The target is the head-to-tail stopper: MIDEAVLPHLVDVLTAGTRTDRYGNEVEDWASPSRQSARAWMQQQTSAEETDQRNAQIGEWTLICNPVDVDGNPLAVTGASRVEWNSSTFEVAGPAGPAWSPEELHHYEVRLRVVEG

The starting antibody Fv, with heavy (HC) and light (LC) chains each numbered sequentially: VH: DVQLQESGPSLVKPSQTLSLTCSVTGDSSKIYYLSWIRKFPGNRLEYMGYVNRKGKARYNPSLKSRISITRDTSKNQYYLDLNSVTTEDTATYYCANGIFEYWGQGTLVTVSA VL: DIVLTQSPATLSVTPGNSVSLSCRASQSIYYLLHWYQQKSHESPRLLIKYASVLESGIPSRFRGRGRGTRFRLSINSVETEDFGMYFCQQLFKFPFTFGGGTKLEIK

Backbone model:
């Protein structure tokens, strides 16, 4: 795992609940999502060549975080996850990117897209 | 903003303990982790370790348990103790925050008989 | 420990020309690399965070790029104030080791 000393941002990772519809299918339920806070680094991908962060809420982002929340509970970031940070909501944009050390899951590197409200 | 400043003796004899203080002024709420880094003659940097606000510390194994990093949150001060020094410990010592945005000015410590 | 190898060890350049400094990690460190400048008798100055994010107050002629094991710091149109030591540091695995440095000097 990445040492929290170098993860300055605090994000919330949201996971939908599930419910069974009238046909027996399992579907997402965003009425009361579970929420886990995690230490992270949030980085805007389109700003790599710019010095001005004025467009931080627009475009694609990268989330770097550990597979644990701030309470030490397991945390998974999947294609269905949502992320809240800095008064913005993000959705996973592409495949989840688990990063491995030789022997274990080390951290997540996840592409995000801002959800405009 | 936040300012960091190292203080302590500039000369320490071999076998003694090197003790330094990092004082934090300004917005101390920006210091969640406090790190110590040293620069040897010849421009080699070594990361020494950190302590957080809850007193959890982590040390570079290269220092072989000679190192202690502690804090006094009521004084906004952080401390480095390095035991059993030799001339190989002659370096400029810096404190910095956890993501290394803020650095003290550094203090040169010479270990000499 | 993760070893960072910086090259070249010394780089001589005429002001106005552009340069590129290399940092290679002994294993993948993803984006988790900082770049620093250190002039004589000064503290290290953070230039680039997490491979590519320019620190506030750093001129836009400095640019970082890379991912995995290979990273570069570019200085477009070097100015006389840019001469000094440059270090990379990895943040992937404790202890947060530094590279051996590149000395940027006037040609």
């Amino acid at each position: 795992m990445i040492d929290e000393a170098v993860l300055p941002h605090l994000v919330d990772v949201l996971t939908a609940g599930t419910r069974t519809d009238r046909y027996g299918n399992e579907v997402e339920d965003w009425a009361s999502p579970s929420r886990q806070s995690a230490r992270a680094w949030m980085q805007q991908q389109t700003s790599a060549e710019e010095t001005d962060q004025r467009n931080a809420q627009i475009g694609e982002w990268t989330l770097i975080c550990n597979p644990v929340d701030v309470d030490g509970n397991p945390l998974a970031v999947t294609g269905a996850s949502r992320v809240e940070w800095n008064s913005s909501t993000f959705e996973v944009a592409g495949p989840a990117g688990p990063a491995w050390s030789p022997e274990e899951l080390h951290h997540y590197e996840v592409r995000l897209r801002v959800v405009e409200g | 903003d936040v300012q960091l400043q190292e203080s302590g003796p500039s000369l320490v004899k071999p076998s003694q303990t090197l003790s330094l203080t990092c004082s934090v002024t300004g917005d101390s709420s920006k210091i969640y982790y406090l790190s110590w880094i040293r620069k040897f003659p010849g421009n080699r940097l070594e990361y020494m370790g950190y302590v957080n606000r809850k007193g959890k510390a982590r040390y570079n194994p290269s220092l072989k348990s000679r190192i202690s990093i502690t804090r006094d949150t009521s004084k906004n001060q952080y401390y480095l103790d390095l035991n059993s020094v030799t001339t190989e410990d002659t370096a400029t010592y810096y404190c910095a925050n956890g993501i290394f945005e803020y650095w003290g000015q550094g203090t040169l410590v010479t270990v000499s008989a | 420990d993760i070893v960072l190898t910086q090259s070249p060890a010394t780089l001589s350049v005429t002001p106005g020309n552009s340069v590129s400094l290399s940092c290679r990690a002994s294993q993948s460190i993803y984006y988790l690399l900082h770049w620093y400048q250190q002039k004589s008798h000064e503290s290290p100055r953070l230039l680039i965070k997490y491979a590519s994010v320019l620190e506030s107050g750093i001129p836009s002629r400095f640019r970082g790029r890379g991912r995995g094991t290979r990273f570069r710091l570019s200085i477009n149109s070097v100015e006389t104030e840019d001469f000094g030591m440059y270090f990379c540091q990895q943040l992937f695995k404790f202890p947060f080791t530094f590279g051996g440095g590149t000395k940027l000097e006037i040609k």

All structures, and all judgements of whether binding rises, falls or holds, are computed rather than measured.

## Variant 1: LC 32 and 92

This variant changes LC leucine 32 to methionine and LC phenylalanine 92 to leucine. The original leucine touches target Ile2 and Ile64, and the phenylalanine target His106 and His107. With both replacements, affinity will probably stay put. LC Met32 keeps only Ile64, while LC Leu92 trades His107 for Ile2, so the packing appears merely redistributed.

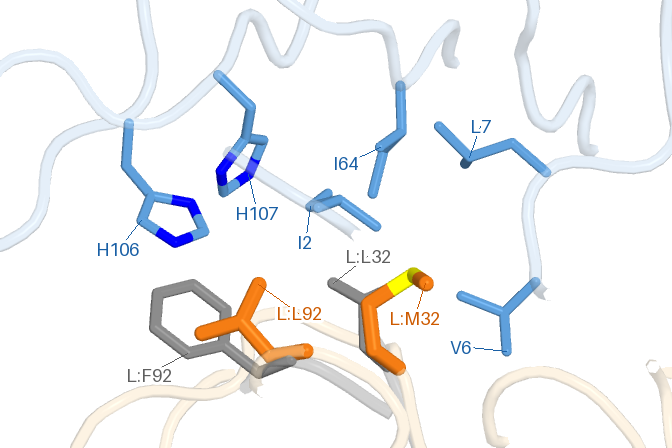
LC leucine 32 to methionine and phenylalanine 92 to leucine (old gray, new orange), with target Ile2, Ile64, His106 and His107 (blue). Throughout, dashed lines are the polar contacts of just the one model drawn; only those that persist from model to model count as bonds in the text.

## Variant 2: HC 50

Changing HC tyrosine 50 to arginine removes a ring that hydrogen-bonds to target Asp3 and rests against Asp3 and Ala5. The prediction is essentially unchanged binding. Arginine forms a salt bridge with Asp3 and retains Ala5, perhaps exchanging one useful polar interaction for another.

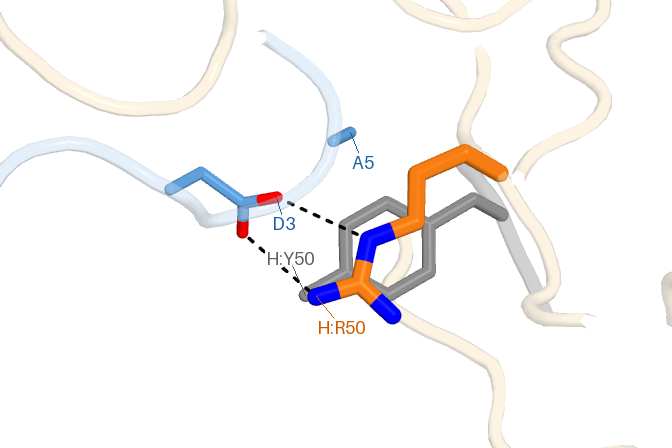
HC tyrosine 50 to arginine, with target Asp3 and Ala5.

## Variant 3: LC 92

Changing LC phenylalanine 92 to tyrosine adds a hydroxyl to the ring beside target His106 and His107. It renders the modelled binder neither more nor less potent. Both contacts persist, and the hydroxyl apparently finds no partner.

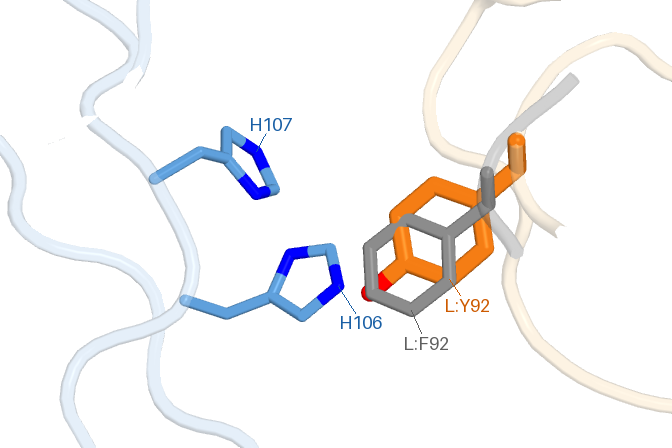
LC phenylalanine 92 to tyrosine, with target His106 and His107.

## Variant 4: HC 99 and LC 53

Still on the starting design, this variant changes HC isoleucine 99 to phenylalanine and LC valine 53 to phenylalanine. The isoleucine touches target Val6 and Pro8, and the valine target Gln43. Affinity is expected to increase, and both replacements are carried forward.

Each ring keeps the earlier contacts and reaches target Trp41, with LC Phe53 also meeting target Gln45. Fuller aromatic packing around the tryptophan is a plausible cause, although neither replacement can be credited alone.

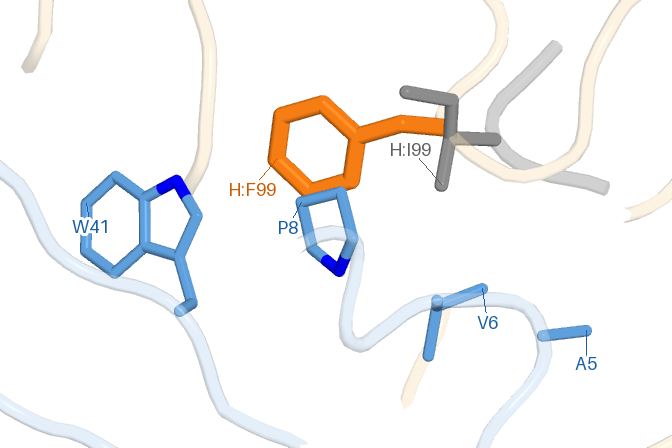
HC isoleucine 99 to phenylalanine, with target Val6, Pro8 and Trp41.

## Variant 5: LC 30

Changing LC tyrosine 30 to serine shortens a residue that lies against target Ala99 and His107 and hydrogen-bonds to the Trp100 backbone. The predicted result is reduced binding. Serine bonds to target Glu109 instead, which seemingly cannot repay the lost interactions.

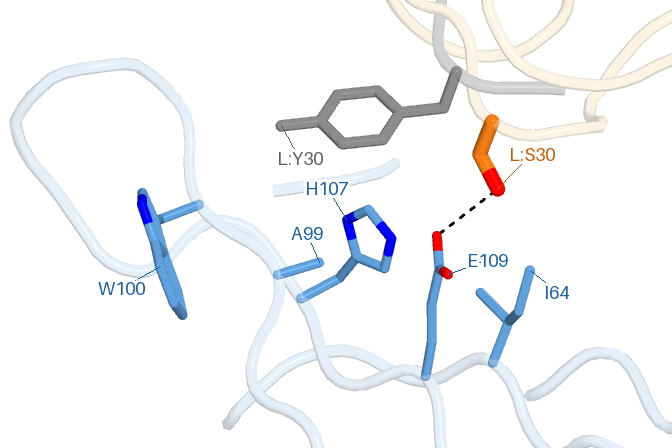
LC tyrosine 30 to serine, with target Ala99, Trp100, His107 and Glu109.

## Variant 6: LC 53 and 92

The replacements are LC phenylalanine 53 to isoleucine and LC phenylalanine 92 to tyrosine. The first ring covers target Trp41, Gln43 and Gln45, and the second target His106. Together the changes render the modelled binder less potent. LC Ile53 loses Gln45, while LC Tyr92 keeps His106. Since that tyrosine was neutral earlier, the shorter reach at LC 53 is the likelier cause.

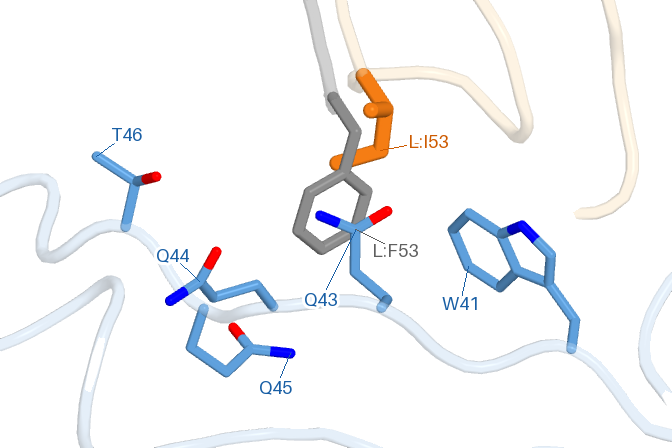
LC phenylalanine 53 to isoleucine, with target Trp41, Gln43 and Gln45.

## Variant 7: HC 50

HC tyrosine 50 to arginine returns, now alongside the two added phenylalanines. The tyrosine still engages target Asp3 and Ala5. In this setting affinity is predicted to increase, and the arginine is kept.

The salt bridge to Asp3 forms again, while elsewhere LC Leu32 reaches target His107 and the LC Phe92 backbone bonds to target His106. A positive charge suits the aspartate, but the arginine's own contacts do not explain why it helps only now.

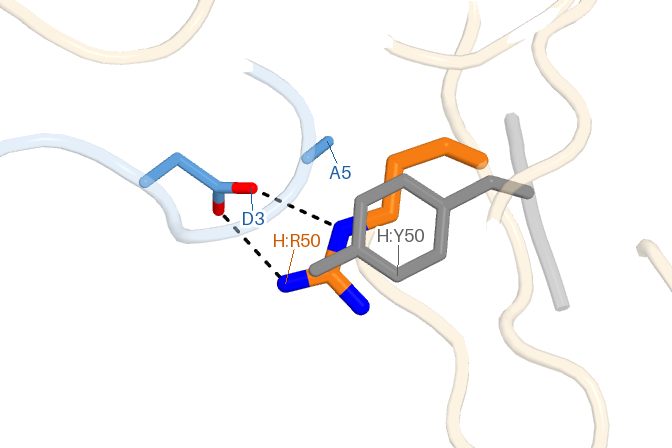
HC tyrosine 50 to arginine, with target Asp3 and Ala5.

## Variant 8: LC 31

Changing LC tyrosine 31 to valine removes a ring that touches target Gln53, Ile64 and Glu109. The prediction is enhanced binding, making this the best design so far. Valine retains only Glu109, while LC Phe53 gains target Thr62. A smaller residue may let neighbouring loops settle more closely, even though it touches less itself.

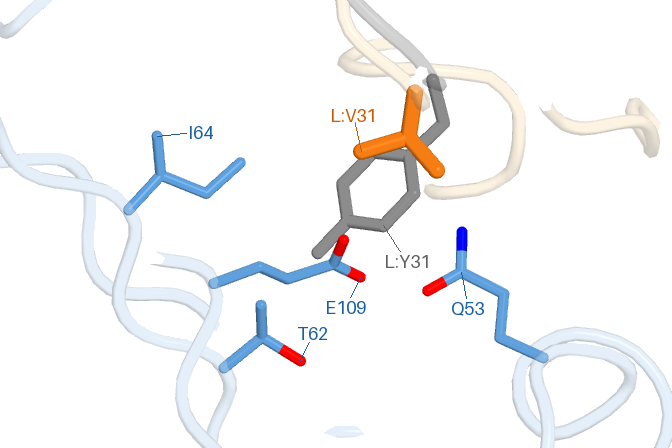
LC tyrosine 31 to valine, with target Gln53, Thr62, Ile64 and Glu109.

## Variant 9: LC 30

The next replacement is LC tyrosine 30 to methionine. The tyrosine now sits against target Ala99, Trp100 and His107, still bonded to the Trp100 backbone. The change leaves the modelled binder less potent. Methionine touches all three residues but lacks the hydrogen bond, suggesting that hydrophobic bulk alone is insufficient.

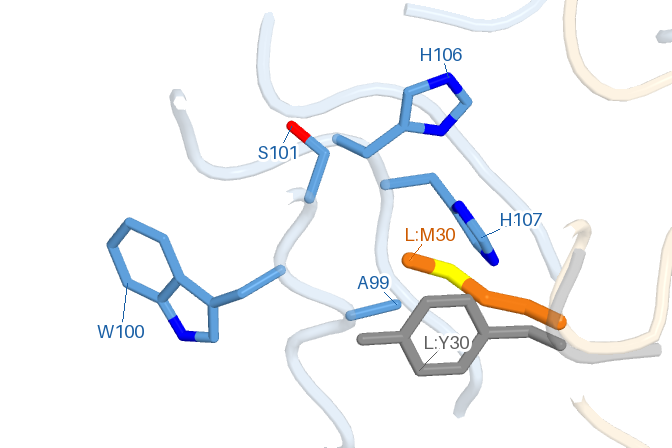
LC tyrosine 30 to methionine, with target Ala99, Trp100 and His107.

## Variant 10: HC 58 and LC 32

This variant changes HC arginine 58 to tyrosine and LC leucine 32 to arginine. HC Arg58 forms a salt bridge with target Asp3, and LC Leu32 nestles among target Ile2, Ile64 and His107. Affinity is expected to fall sharply. The complex cannot be modelled with confidence, so the new contacts are unknown. Removing a salt bridge, placing a charge in a largely nonpolar patch, or both could be responsible.

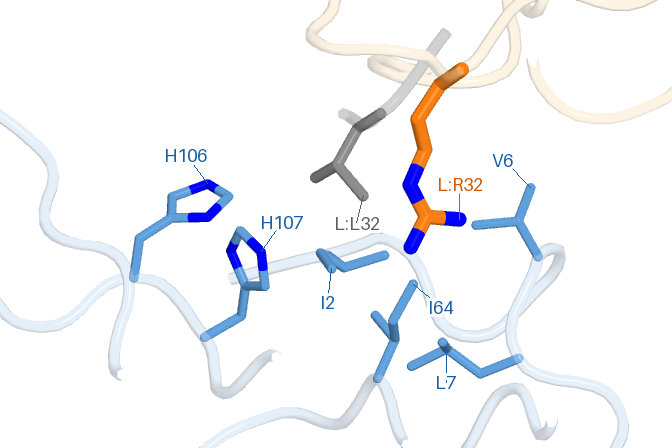
LC leucine 32 to arginine, with target Ile2, Ile64 and His107.

## Variant 11: LC 30

Changing LC tyrosine 30 to valine replaces the ring against target Ala99, Trp100 and His107 with a short, branched side chain. The predicted result is greatly reduced binding. Valine keeps only His107, and neighbouring LC Val31 loses target Glu109. The severity may arise because valine offers neither methionine's reach nor serine's alternative hydrogen bond.

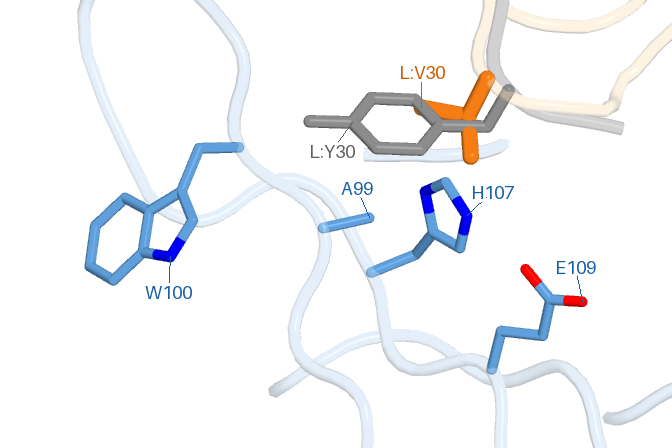
LC tyrosine 30 to valine, with target Ala99, Trp100, His107 and Glu109.

## Variant 12: HC 50

Changing HC arginine 50 to isoleucine alters a residue that pairs with target Asp3 and touches Ala5. It renders the modelled binder less potent. Isoleucine only grazes Ala5 and cannot form the salt bridge, which probably accounts for the decline.

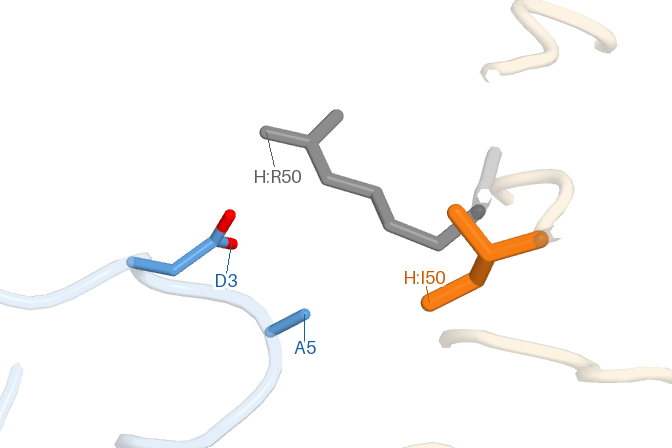
HC arginine 50 to isoleucine, with target Asp3 and Ala5.

## Variant 13: LC 30

LC tyrosine 30 to serine recurs on the best design so far, where the ring meets target Ala99, Trp100 and His107. Affinity is again expected to decrease. Serine once more bonds only to target Glu109, so the preference for tyrosine appears to survive the intervening changes.

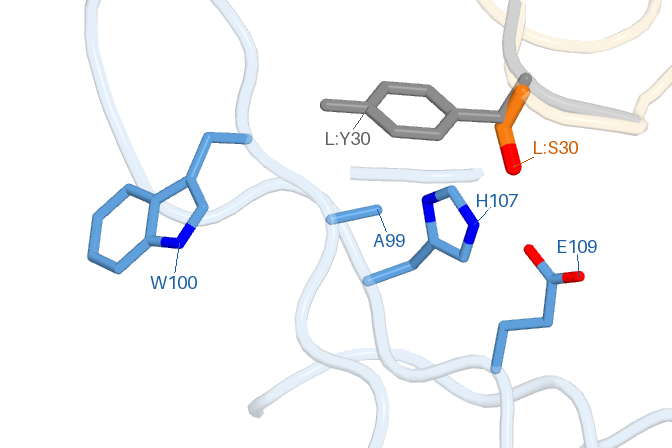
LC tyrosine 30 to serine, with target Ala99, Trp100, His107 and Glu109.

## Variant 14: LC 92 and 96

The replacements are LC phenylalanine 92 to isoleucine and LC phenylalanine 96 to valine. The first ring touches target Ser101, His106 and His107, and the second target Asp3 and Val6. The prediction is weaker binding. LC Ile92 keeps only His106, including the backbone hydrogen bond, and LC Val96 makes no lasting contact. Lost aromatic surface at either site could explain the result.

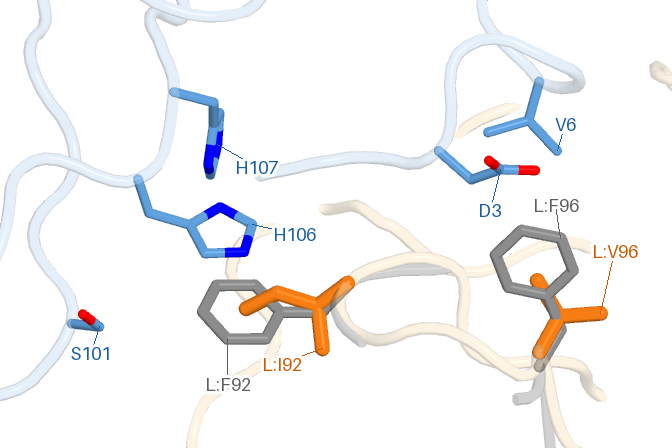
LC phenylalanine 92 to isoleucine and phenylalanine 96 to valine, with target Asp3, Val6, Ser101, His106 and His107.

## Variant 15: LC 92

Changing LC phenylalanine 92 to lysine puts a flexible, charged chain where the ring meets target Ser101, His106 and His107. This makes the modelled binder less potent. Lysine scarcely reaches His106, and LC Leu32 loses target Ile64 and His107, suggesting that the ring also supports nearby packing.

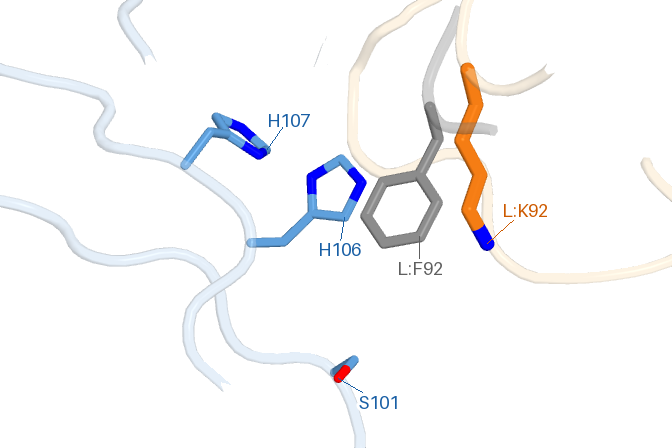
LC phenylalanine 92 to lysine, with target Ser101, His106 and His107.

## Variant 16: LC 50

Changing LC tyrosine 50 to lysine affects a residue that hydrogen-bonds to the target's Val6 backbone and leans on Trp41 and Ile64. With lysine, affinity is predicted to drop. It retains Trp41 and Ile64 and adds target Gln43, but the missing hydrogen bond and a charge beside nonpolar residues probably outweigh that gain.

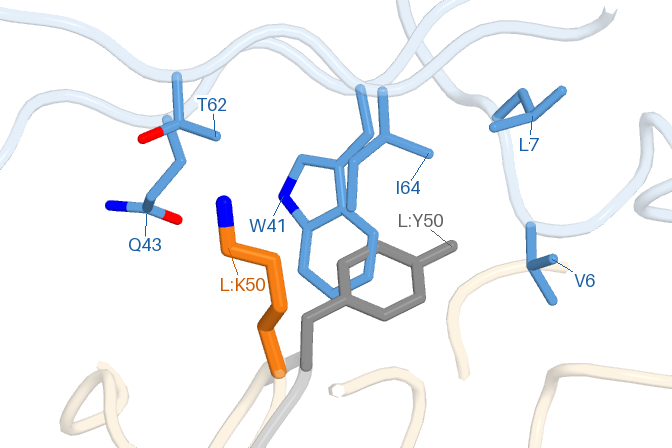
LC tyrosine 50 to lysine, with target Val6, Trp41, Gln43 and Ile64.

## Variant 17: HC 100

Changing HC phenylalanine 100 to leucine removes a ring that touches target Val6. The prediction is little effect on binding, and phenylalanine stays. Leucine has no persistent target contact, a loss perhaps tolerated because several other binder residues surround Val6.

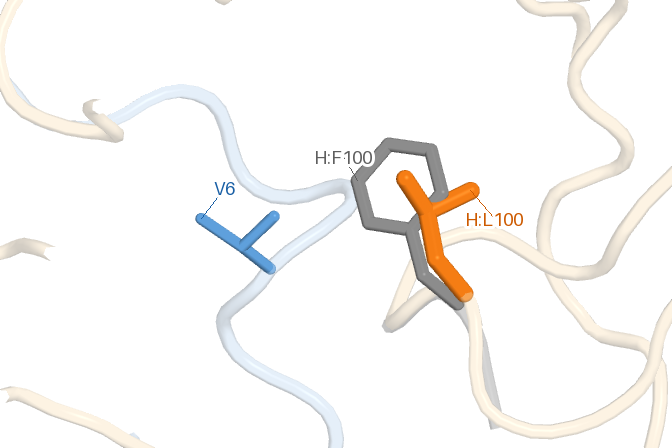
HC phenylalanine 100 to leucine, with target Val6.

## What the predictions favor

The best design overall combines HC Arg50, HC Phe99, LC Val31 and LC Phe53, and is predicted to bind far better than the starting design: VH: DVQLQESGPSLVKPSQTLSLTCSVTGDSSKIYYLSWIRKFPGNRLEYMGRVNRKGKARYNPSLKSRISITRDTSKNQYYLDLNSVTTEDTATYYCANGFFEYWGQGTLVTVSA VL: DIVLTQSPATLSVTPGNSVSLSCRASQSIYVLLHWYQQKSHESPRLLIKYASFLESGIPSRFRGRGRGTRFRLSINSVETEDFGMYFCQQLFKFPFTFGGGTKLEIK

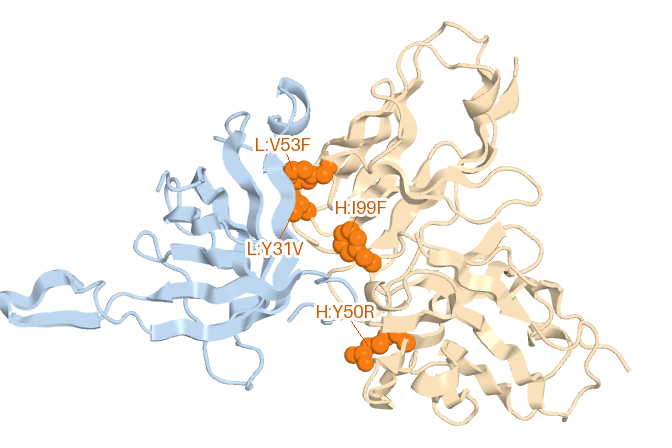
The final complex, with the target pale blue, the binder pale orange and the replaced side chains as orange spheres.

At the target's N-terminus, the predictions favor positive charge around Asp3, supplied by HC Arg50 and HC Arg58. Across target Val6, Pro8 and Trp41 they favor aromatic surface from HC Phe99, LC Phe53 and possibly LC Phe96, although these positions were changed only in pairs.

Tyrosine is preferred at LC 30 and LC 50, where it combines packing with a hydrogen bond to the target backbone. LC 92 suits phenylalanine or tyrosine against target His106 and His107, LC 32 appears to suit a nonpolar chain, and LC 31 does better with compact valine than with tyrosine.

The predictions argue against giving up the tyrosine at LC 30, placing lysine at LC 50 or LC 92, or using a short nonpolar residue at HC 50. They also strongly disfavor losing HC Arg58 while introducing arginine at LC 32.